# Interface substitutions in a minibinder against PatD

The target was the heterocyst frequency control protein PatD, from Cyanophyceae.

Target sequence: MLPDLYYQCYQKLSELLKGIQQAATAPEVNPPRLRQNVLAAQQYFQQQIASLDSQDIDPAVESRVRSLQTEISKQFNLLIMDVTFLQAARQPQTLQTRQQQITQRLQTLLSYCEAILSLDKVDKGDKGDKGD

Starting binder sequence: SIMEQFNRLLKEVKDLKEEAREKGAKKAEAGAKELEEQMKDYKAQLPDLSPELQQSVIKNLIILINQIIADLKRALQ

This is the structural model for those sequences.
Amino acid sequence: MLPDLYYQCYQKLSELLKGIQQAATAPEVNPPRLRQNVLAAQQYFQQQIASLDSQDIDPAVESRVRSLQTEISKQFNLLIMDVTFLQAARQPQTLQTRQQQITQRLQTLLSYCEAILSLDKVDKGDKGDKGD
Amino acid sequence: SIMEQFNRLLKEVKDLKEEAREKGAKKAEAGAKELEEQMKDYKAQLPDLSPELQQSVIKNLIILINQIIADLKRALQ
């Protein structure tokens, strides 16, 4: 199973992402502040979670954890670009499209955090599905 | 240049996607294709950004494309 510190870090990351999601869906979106908050969440992931990669991970879940961490890293890079282009948006349709993309990426990131937080259920059997 | 590096890596993704398709790795091919299309869309929008933000986005694109290449290579093992 994962060390307790992993669960604490992913719970914190989930809290950060939920806060960003609320700001992204607010009537008065502040794109520079939103981007700053996304960068801070990415830094938290890299500094607090990626640094835990040197700790022993239960072999039963290691491949799953590594795959989810890789997907989280990809989504953060995509999300940073989306909020960067949100600052440049000048047309209402472009702004709305960027906000929808940002919201979807945040939902995806939250689902990956939830998948990691749910790994305590691995001993209930091999379902073979990873959260479609 | 950093843009030239990105374009070379895009060609490598194209070659690896073709290999993935030939070897039946349909999930990896589809995932890479979807991300490749998003990266090309970001690249096309770079002129909308200041030069400093362009460099930041290109650096992020290079990080992402190297992640895609690593995933494709792992799927082809």
């Amino acid at each position: 199973m994962l060390p307790d510190l992993y669960y604490q870090c992913y719970q914190k990351l989930s809290e950060l992402l939920k806060g960003i999601q609320q700001a992204a869906t607010a009537p008065e979106v502040n794109p520079p502040r939103l981007r700053q908050n996304v960068l801070a969440a990415q830094q938290y992931f890299q500094q607090q979670i990626a640094s835990l990669d040197s700790q022993d991970i239960d072999p039963a879940v290691e491949s799953r954890v590594r795959s989810l961490q890789t997907e989280i890293s990809k989504q953060f890079n995509l999300l940073i670009m989306d909020v960067t282009f949100l600052q440049a948006a000048r047309q209402p349709q472009t702004l709305q499209t960027r906000q929808q993309q940002i919201t979807q990426r945040l939902q995806t990131l939250l689902s990956y955090c939830e998948a990691i937080l749910s790994l305590d259920k691995v001993d209930k059997g091999d379902k073979g599905d990873k959260g479609d | 240049s950093i843009m030239e590096q990105f374009n070379r890596l895009l060609k490598e993704v194209k070659d690896l996607k073709e290999e993935a398709r030939e070897k039946g790795a349909k999930k990896a091919e589809a995932g890479a294709k979807e991300l490749e299309e998003q990266m090309k869309d970001y690249k096309a929008q770079l002129p909308d950004l200041s030069p400093e933000l362009q460099q930041s986005v290109i650096k992020n694109l290079i990080i992402l494309i190297n992640q895609i290449i690593a995933d494709l290579k792992r799927a082809l093992q």

None of these binders was made or assayed; all structures and outcomes were computed.

## The patch around target Lys74

Step 1. When Leu35Tyr was introduced in binder helix 2, predicted binding tightened. The leucine had only grazed target Lys74 and Leu78. Tyrosine packed against both and against target Glu71, and hydrogen-bonded to Glu71 and Gln75. A ring tipped with a hydroxyl probably suited this partly nonpolar, partly polar patch. The variant became the working design.

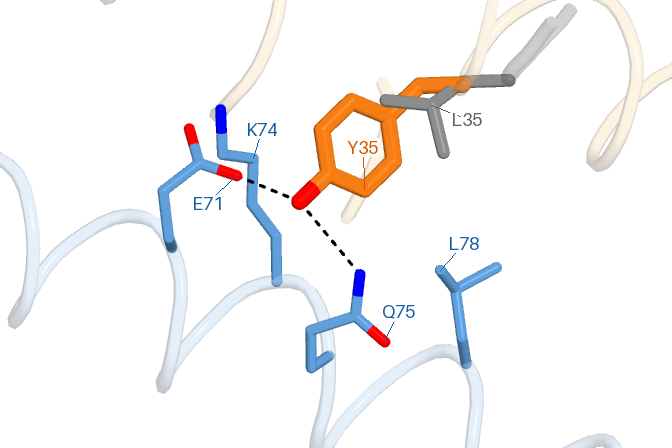
Binder Leu35Tyr, with the old side chain in gray, the new one in orange, and target Glu71, Lys74, Gln75 and Leu78 in blue. Only one of the repeated predictions is pictured each time, with dashes for its possible hydrogen bonds; the text counts only contacts that most of the models share.

Step 2. The computed verdict on Ile68Ser, in binder helix 3, was much worse binding. Isoleucine had lightly touched target Lys74, whereas serine made no stable contact, and binder Tyr35 lost its hydrogen bonds. Nonpolar bulk at position 68 may have helped to hold that tyrosine in place. Ile68 was retained.

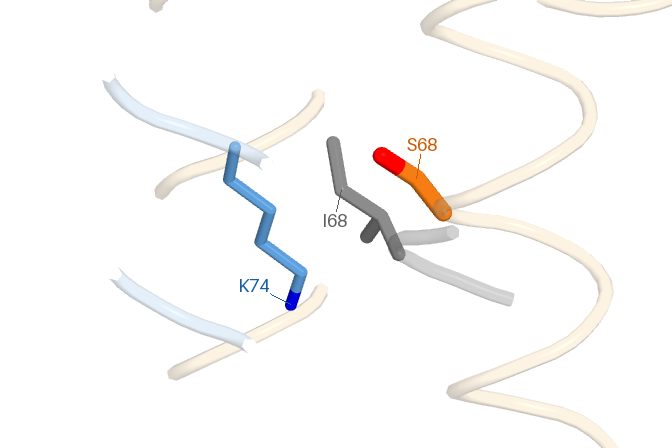
Binder Ile68Ser beside target Lys74.

Step 3. Predicted binding after Tyr35Lys was far weaker. Lysine gave up the tyrosine's hydrogen bonds and packing and merely brushed target Lys74, while binder Gln38, Tyr42 and Gln67 also lost hydrogen bonds. A flexible cation near another lysine was probably a poor substitute for the ring, and Tyr35 stayed.

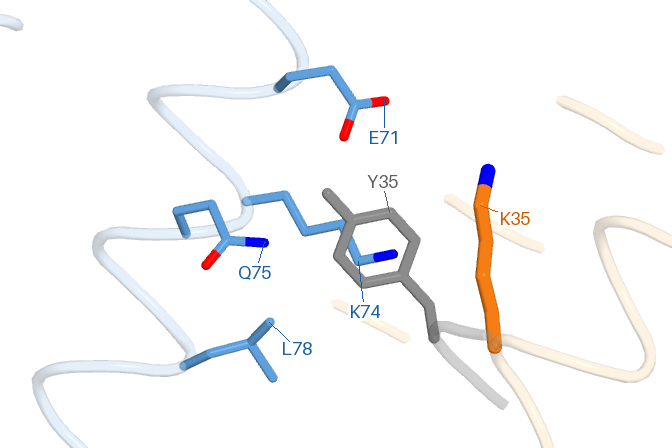
Binder Tyr35Lys with target Glu71, Lys74, Gln75 and Leu78.

Step 4. Introducing Gln67Glu in helix 3 loosened modelled binding greatly. Glutamine had hydrogen-bonded to target Ser73 and Asn77 and rested against Lys74; glutamate kept only the bond to Asn77. Although similar in shape, a carboxylate is charged and cannot donate hydrogen bonds, which may explain the loss. The substitution was discarded.

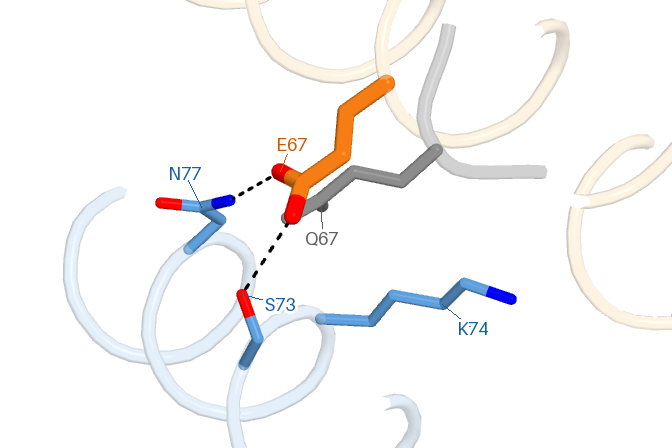
Binder Gln67Glu with target Ser73, Lys74 and Asn77.

## The target's helical face and its margins

Step 5. For Gln38Met/Leu61Val/Asp71Asn, the predicted verdict was much worse binding. Binder Met38 lay against target Leu78 and Met81 but lacked the glutamine's hydrogen bond to Arg105. The shorter binder Val61 scarcely reached target Met81, and Asn71 forfeited the aspartate's salt bridge to target Lys74. The binder also shifted on the target. No single substitution could be blamed, and none was kept.

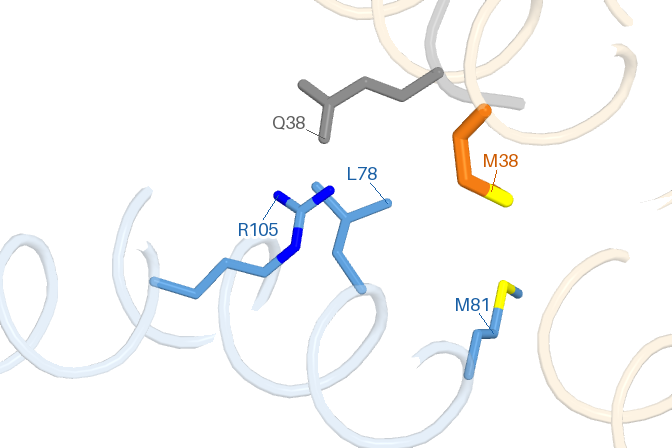
Binder Gln38Met with target Leu78, Met81 and Arg105.

Step 6. Binding after Leu61Ile was predicted to be weaker. Both side chains packed against target Met81, so the contacts did not explain the difference. Isoleucine, like valine, branches close to the backbone and may have fitted this helical position less well. Leu61 remained.

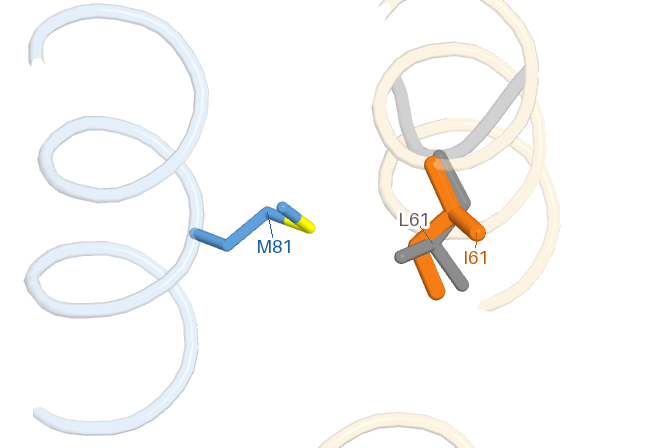
Binder Leu61Ile beside target Met81.

Step 7. With Arg74Asn introduced near the end of binder helix 3, computed binding held steady. Arginine had made only glancing contact with target Thr70, and asparagine made none that lasted, suggesting that the position contributed little. The working design was unchanged.

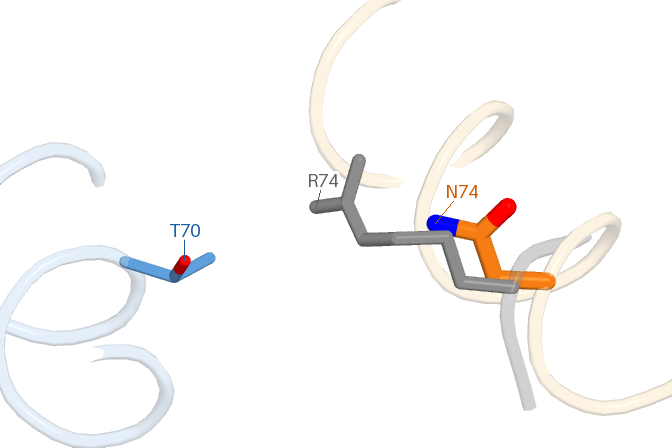
Binder Arg74Asn beside target Thr70.

Step 8. The modelled verdict on Ile68Leu was essentially unchanged binding. Leucine, like isoleucine, just skimmed target Lys74. Set beside the serine result, this suggested that nonpolar bulk mattered more here than exact shape. The substitution was not adopted.

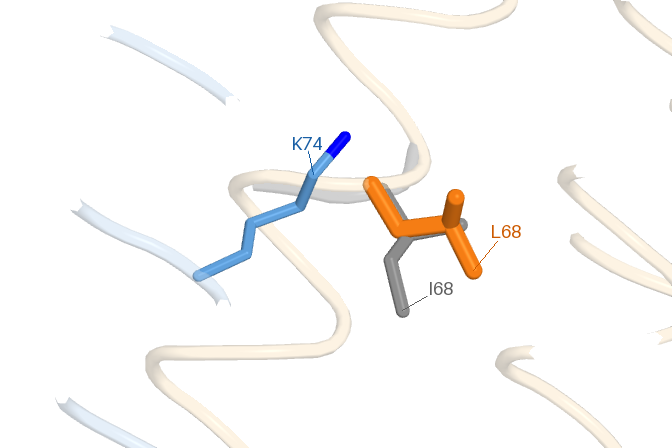
Binder Ile68Leu beside target Lys74.

Step 9. Predicted binding after Leu49Tyr, in the loop between binder helices 2 and 3, was much weaker. Tyrosine preserved the leucine's packing against target Phe85, added a hydrogen bond to that residue's backbone and reached Ala88. Farther away, binder Gln38 came off target Leu78, and binder Gln67 lost its bond to target Ser73. The local contacts did not explain the decline, although accommodating the ring may have disturbed the rest of the interface. Leu49 was kept.

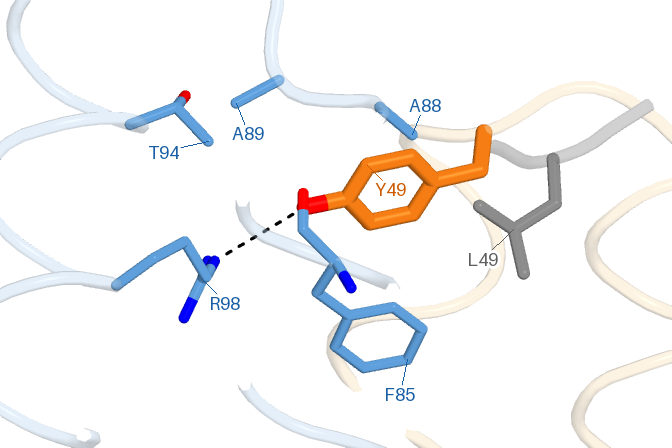
Binder Leu49Tyr with target Phe85, Ala88, Ala89, Thr94 and Arg98.

## Binder helix 2 and the adjoining face of helix 3

Step 10. When Glu34Tyr/Tyr42Ala/Asn60Tyr was introduced, predicted binding tightened. Binder Tyr34 hydrogen-bonded to target Gln75 and Arg105, where glutamate had made no lasting contact. Binder Tyr60 covered target Ile80 as well as Met81, which the asparagine had already touched. Binder Ala42 kept contact with target Phe85 but surrendered the tyrosine's packing against Leu78 and Met81 and its hydrogen bonds to Asp82 and the Leu78 backbone. Elsewhere, binder Ser56 gained a hydrogen bond to target Arg35. The new rings plausibly broadened the interface, but the gain could be credited only to the set, which was carried forward as the working design.

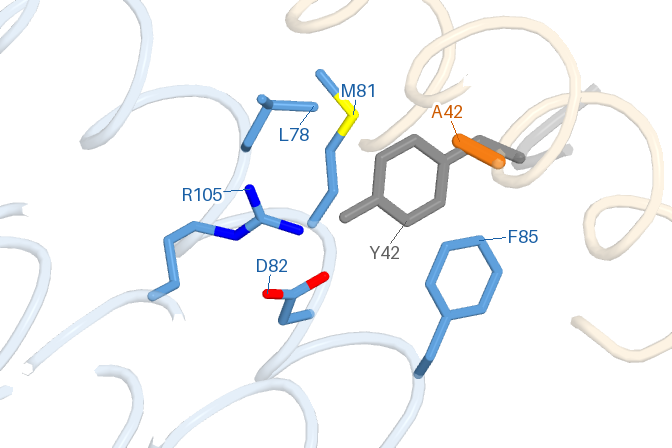
Binder Tyr42Ala with target Leu78, Met81, Asp82, Phe85 and Arg105.

Step 11. The computed verdict on Asp41Tyr/Gln45Trp/Leu64Glu was far worse binding. The variant could not be placed reliably on the target, so its contacts were unknown. Previously, binder Asp41 had grazed target Gln101, binder Gln45 had engaged target Phe85 and Arg98, and binder Leu64 had sat against target Lys74, Leu78 and Met81. A buried charge at position 64 or crowding by the new rings could have been responsible. The set was dropped.

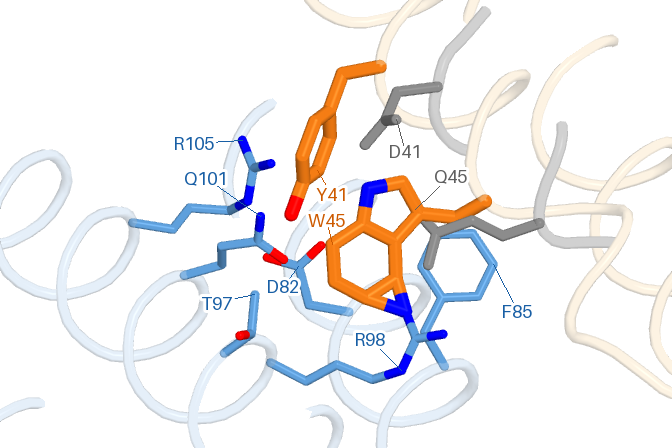
Binder Gln45Trp and Asp41Tyr with target Asp82, Phe85, Arg98 and Gln101.

Step 12. Modelled binding after Tyr35Glu/Ala42Phe/Asp71Asn was much weaker. Binder Glu35 formed a salt bridge with target Lys74 but lost the tyrosine's hydrogen bonds, while binder Asn71 gave up the existing bridge to that lysine. Binder Phe42 reached beyond target Phe85 to Met81 and Asp82, apparently without compensating. The individual effects could not be separated, and the set was rejected.

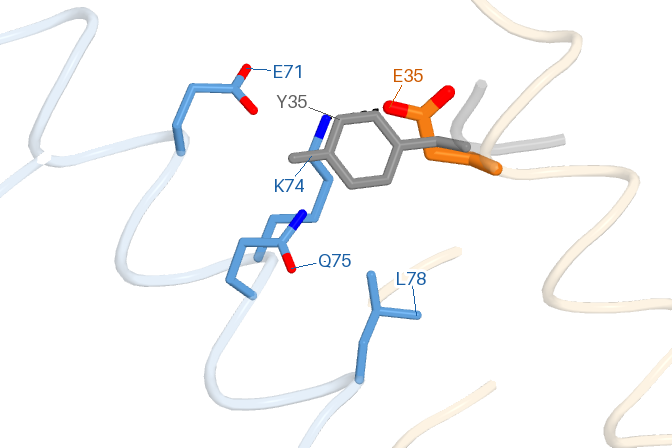
Binder Tyr35Glu with target Glu71, Lys74, Gln75 and Leu78.

Step 13. Introducing Tyr35Leu/Tyr60Asn/Ile68Val loosened predicted binding sharply, and no trustworthy arrangement of the complex emerged. The substitutions removed the rings that had met the target around Glu71 and Ile80, and shortened a side chain near target Lys74. Binder Leu35 and Asn60 had been present at the start, but alongside Tyr42; with alanine there, the interface may have depended more on these rings. The working design stood.

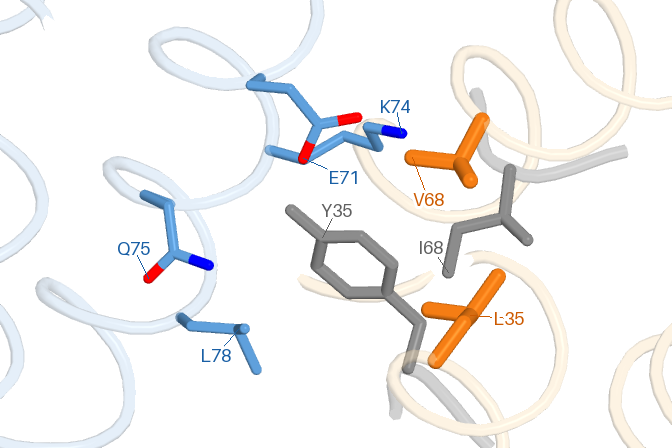
Binder Tyr35Leu and Ile68Val, superimposed on the earlier design's pose, with target Glu71, Lys74, Gln75 and Leu78.

Step 14. For the reversion Ala42Tyr, the predicted verdict was steady binding. Tyrosine recovered its hydrogen bonds to target Asp82 and the Leu78 backbone and packed far more widely than alanine. However, binder Tyr35 lost its bond to target Gln75, and binder Gln38 and Leu53 lost packing. Gains and losses may have cancelled, and the result implied that alanine had not itself driven the improvement in step 10. Ala42 remained.

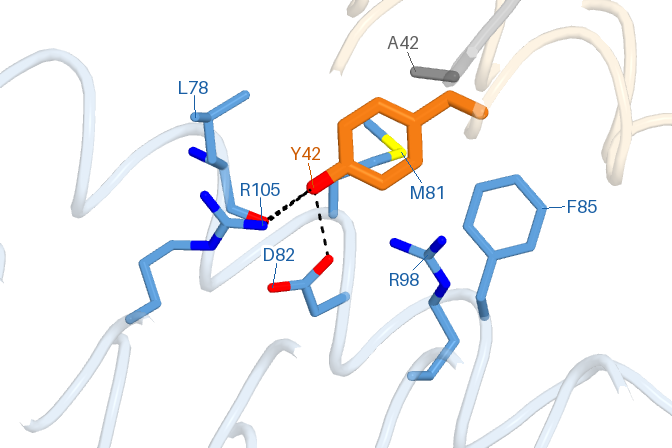
Binder Ala42Tyr with target Leu78, Met81, Asp82, Phe85 and Arg98.

Step 15. Computed binding after Ala42Lys/Leu53Val/Ile63Ser was about the same. Binder Lys42 lay along target Leu78, Met81 and Phe85 and formed a salt bridge with Asp82, though it approached the similarly charged Arg105. Binder Val53 lost the leucine's packing against target Thr84, and binder Ser63 lost a faint contact with target Asn77. These effects possibly offset one another, and the set was not kept.

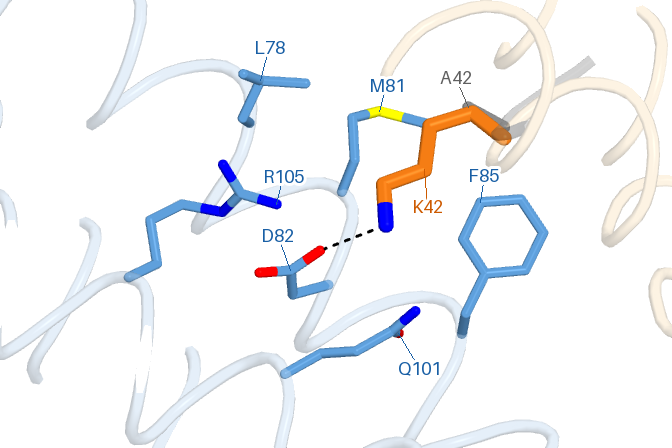
Binder Ala42Lys with target Leu78, Met81, Asp82, Phe85 and Arg105.

## The flank along target Ser73, Asn77 and Ile80

Step 16. When Ile63Val was introduced, predicted binding loosened. Isoleucine had only brushed target Asn77, and valine made no persistent contact. Binder Val57 and Leu64 also came away from target Met81, and binder Ser56 lost its bond to target Arg35. These indirect changes may have mattered, but the cause was uncertain, since the smaller serine had been tolerated within the previous combination. Ile63 stayed.

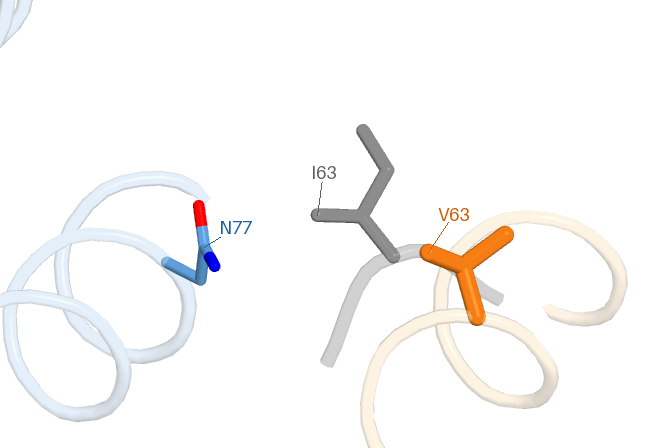
Binder Ile63Val beside target Asn77.

Step 17. The modelled verdict on Gln67Tyr was worse binding. The ring leaned against target Ser73 and Lys74 but reproduced neither of the glutamine's hydrogen bonds, to Ser73 and Asn77. Together with the glutamate result, this suggested that a neutral amide best suited these polar partners. Gln67 was retained.

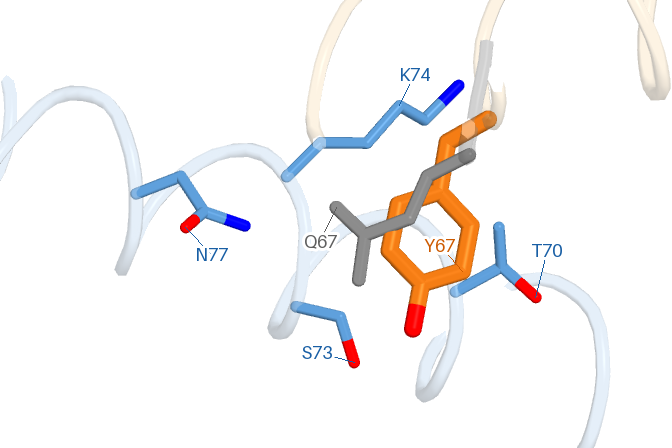
Binder Gln67Tyr with target Thr70, Ser73, Lys74 and Asn77.

Step 18. Predicted binding after Tyr34Phe/Ala42Leu/Tyr60Lys was about the same. Lacking the hydroxyl, binder Phe34 lost the hydrogen bonds to target Gln75 and Arg105. Binder Leu42 added packing against target Met81, while binder Lys60 kept contact with target Met81, left Ile80 and sat near the positive Arg35. Binder Asp41 gained a salt bridge to target Arg98. The lost contacts therefore seemed replaceable in this combination, which was not adopted.

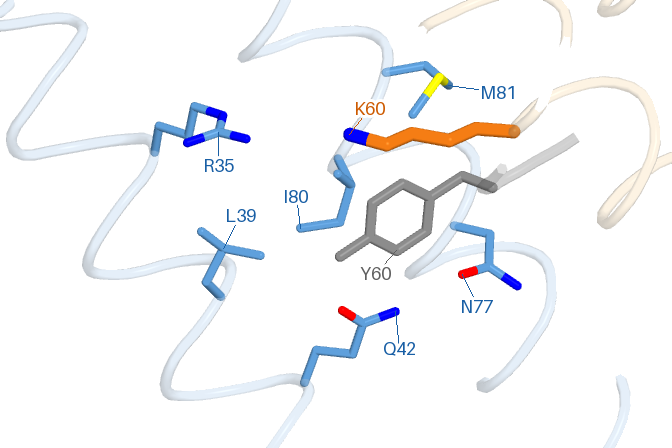
Binder Tyr60Lys with target Arg35, Asn77, Ile80 and Met81.

Step 19. With Ser56Tyr/Tyr60Ile/Arg74His introduced, computed binding held steady. Binder Tyr56 preserved the hydrogen bond to target Arg35 and settled against target Thr84, which binder Leu53 ceased to cover. Binder Ile60 maintained packing with target Ile80 and Met81 and added Asn77, suggesting that an aliphatic side chain could serve on this largely nonpolar surface. Binder position 74 made no stable contact before or after. The working design was left as it was.

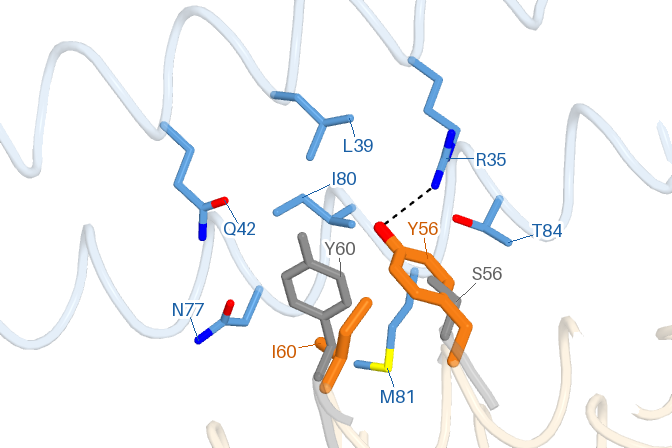
Binder Tyr60Ile and Ser56Tyr with target Arg35, Asn77, Ile80, Met81 and Thr84.

## The interface as a whole

The best design was that of step 10, carrying Glu34Tyr/Leu35Tyr/Tyr42Ala/Asn60Tyr. Its predicted binding was far better than that of the starting binder, and its interface was modelled with confidence.

Final binder sequence: SIMEQFNRLLKEVKDLKEEAREKGAKKAEAGAKYYEEQMKDAKAQLPDLSPELQQSVIKYLIILINQIIADLKRALQ

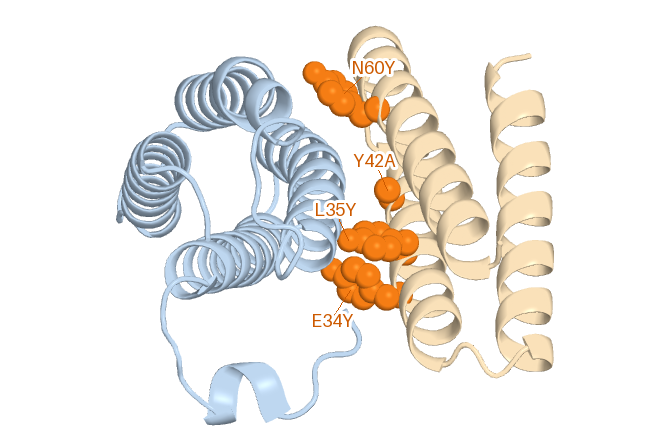
The final complex, with the target in pale blue, the binder in pale orange and the side chains that differ from the start as orange spheres.

The predictions favored a nonpolar center bordered by hydrogen bonds. Binder Leu49, Leu53, Val57, Tyr60, Leu61 and Leu64 covered the target surface formed by Leu78, Ile80, Met81, Thr84 and Phe85. The clearest polar preferences were tyrosine at binder position 35, reaching target Glu71 and Gln75, and glutamine at 67, pairing with target Ser73 and Asn77. Leucine was preferred at binder positions 49 and 61, isoleucine over valine at 63, and isoleucine or leucine at 68, although the last two positions scarcely met the target. Binder Gln38, Gln45 and Asp71 supplied polar partners for target Arg105, Arg98 and Lys74, but were never varied alone. Binder position 42 was permissive, and positions 34, 56 and 60 accepted alternatives within combinations.

The predictions disfavored, in the binder, lysine at 35, tyrosine at 49, branching near the backbone at 61, glutamate or tyrosine at 67, and serine at 68. Every variant that removed Tyr35 fared far worse, and added contacts at a substituted residue did not by themselves ensure tighter predicted binding.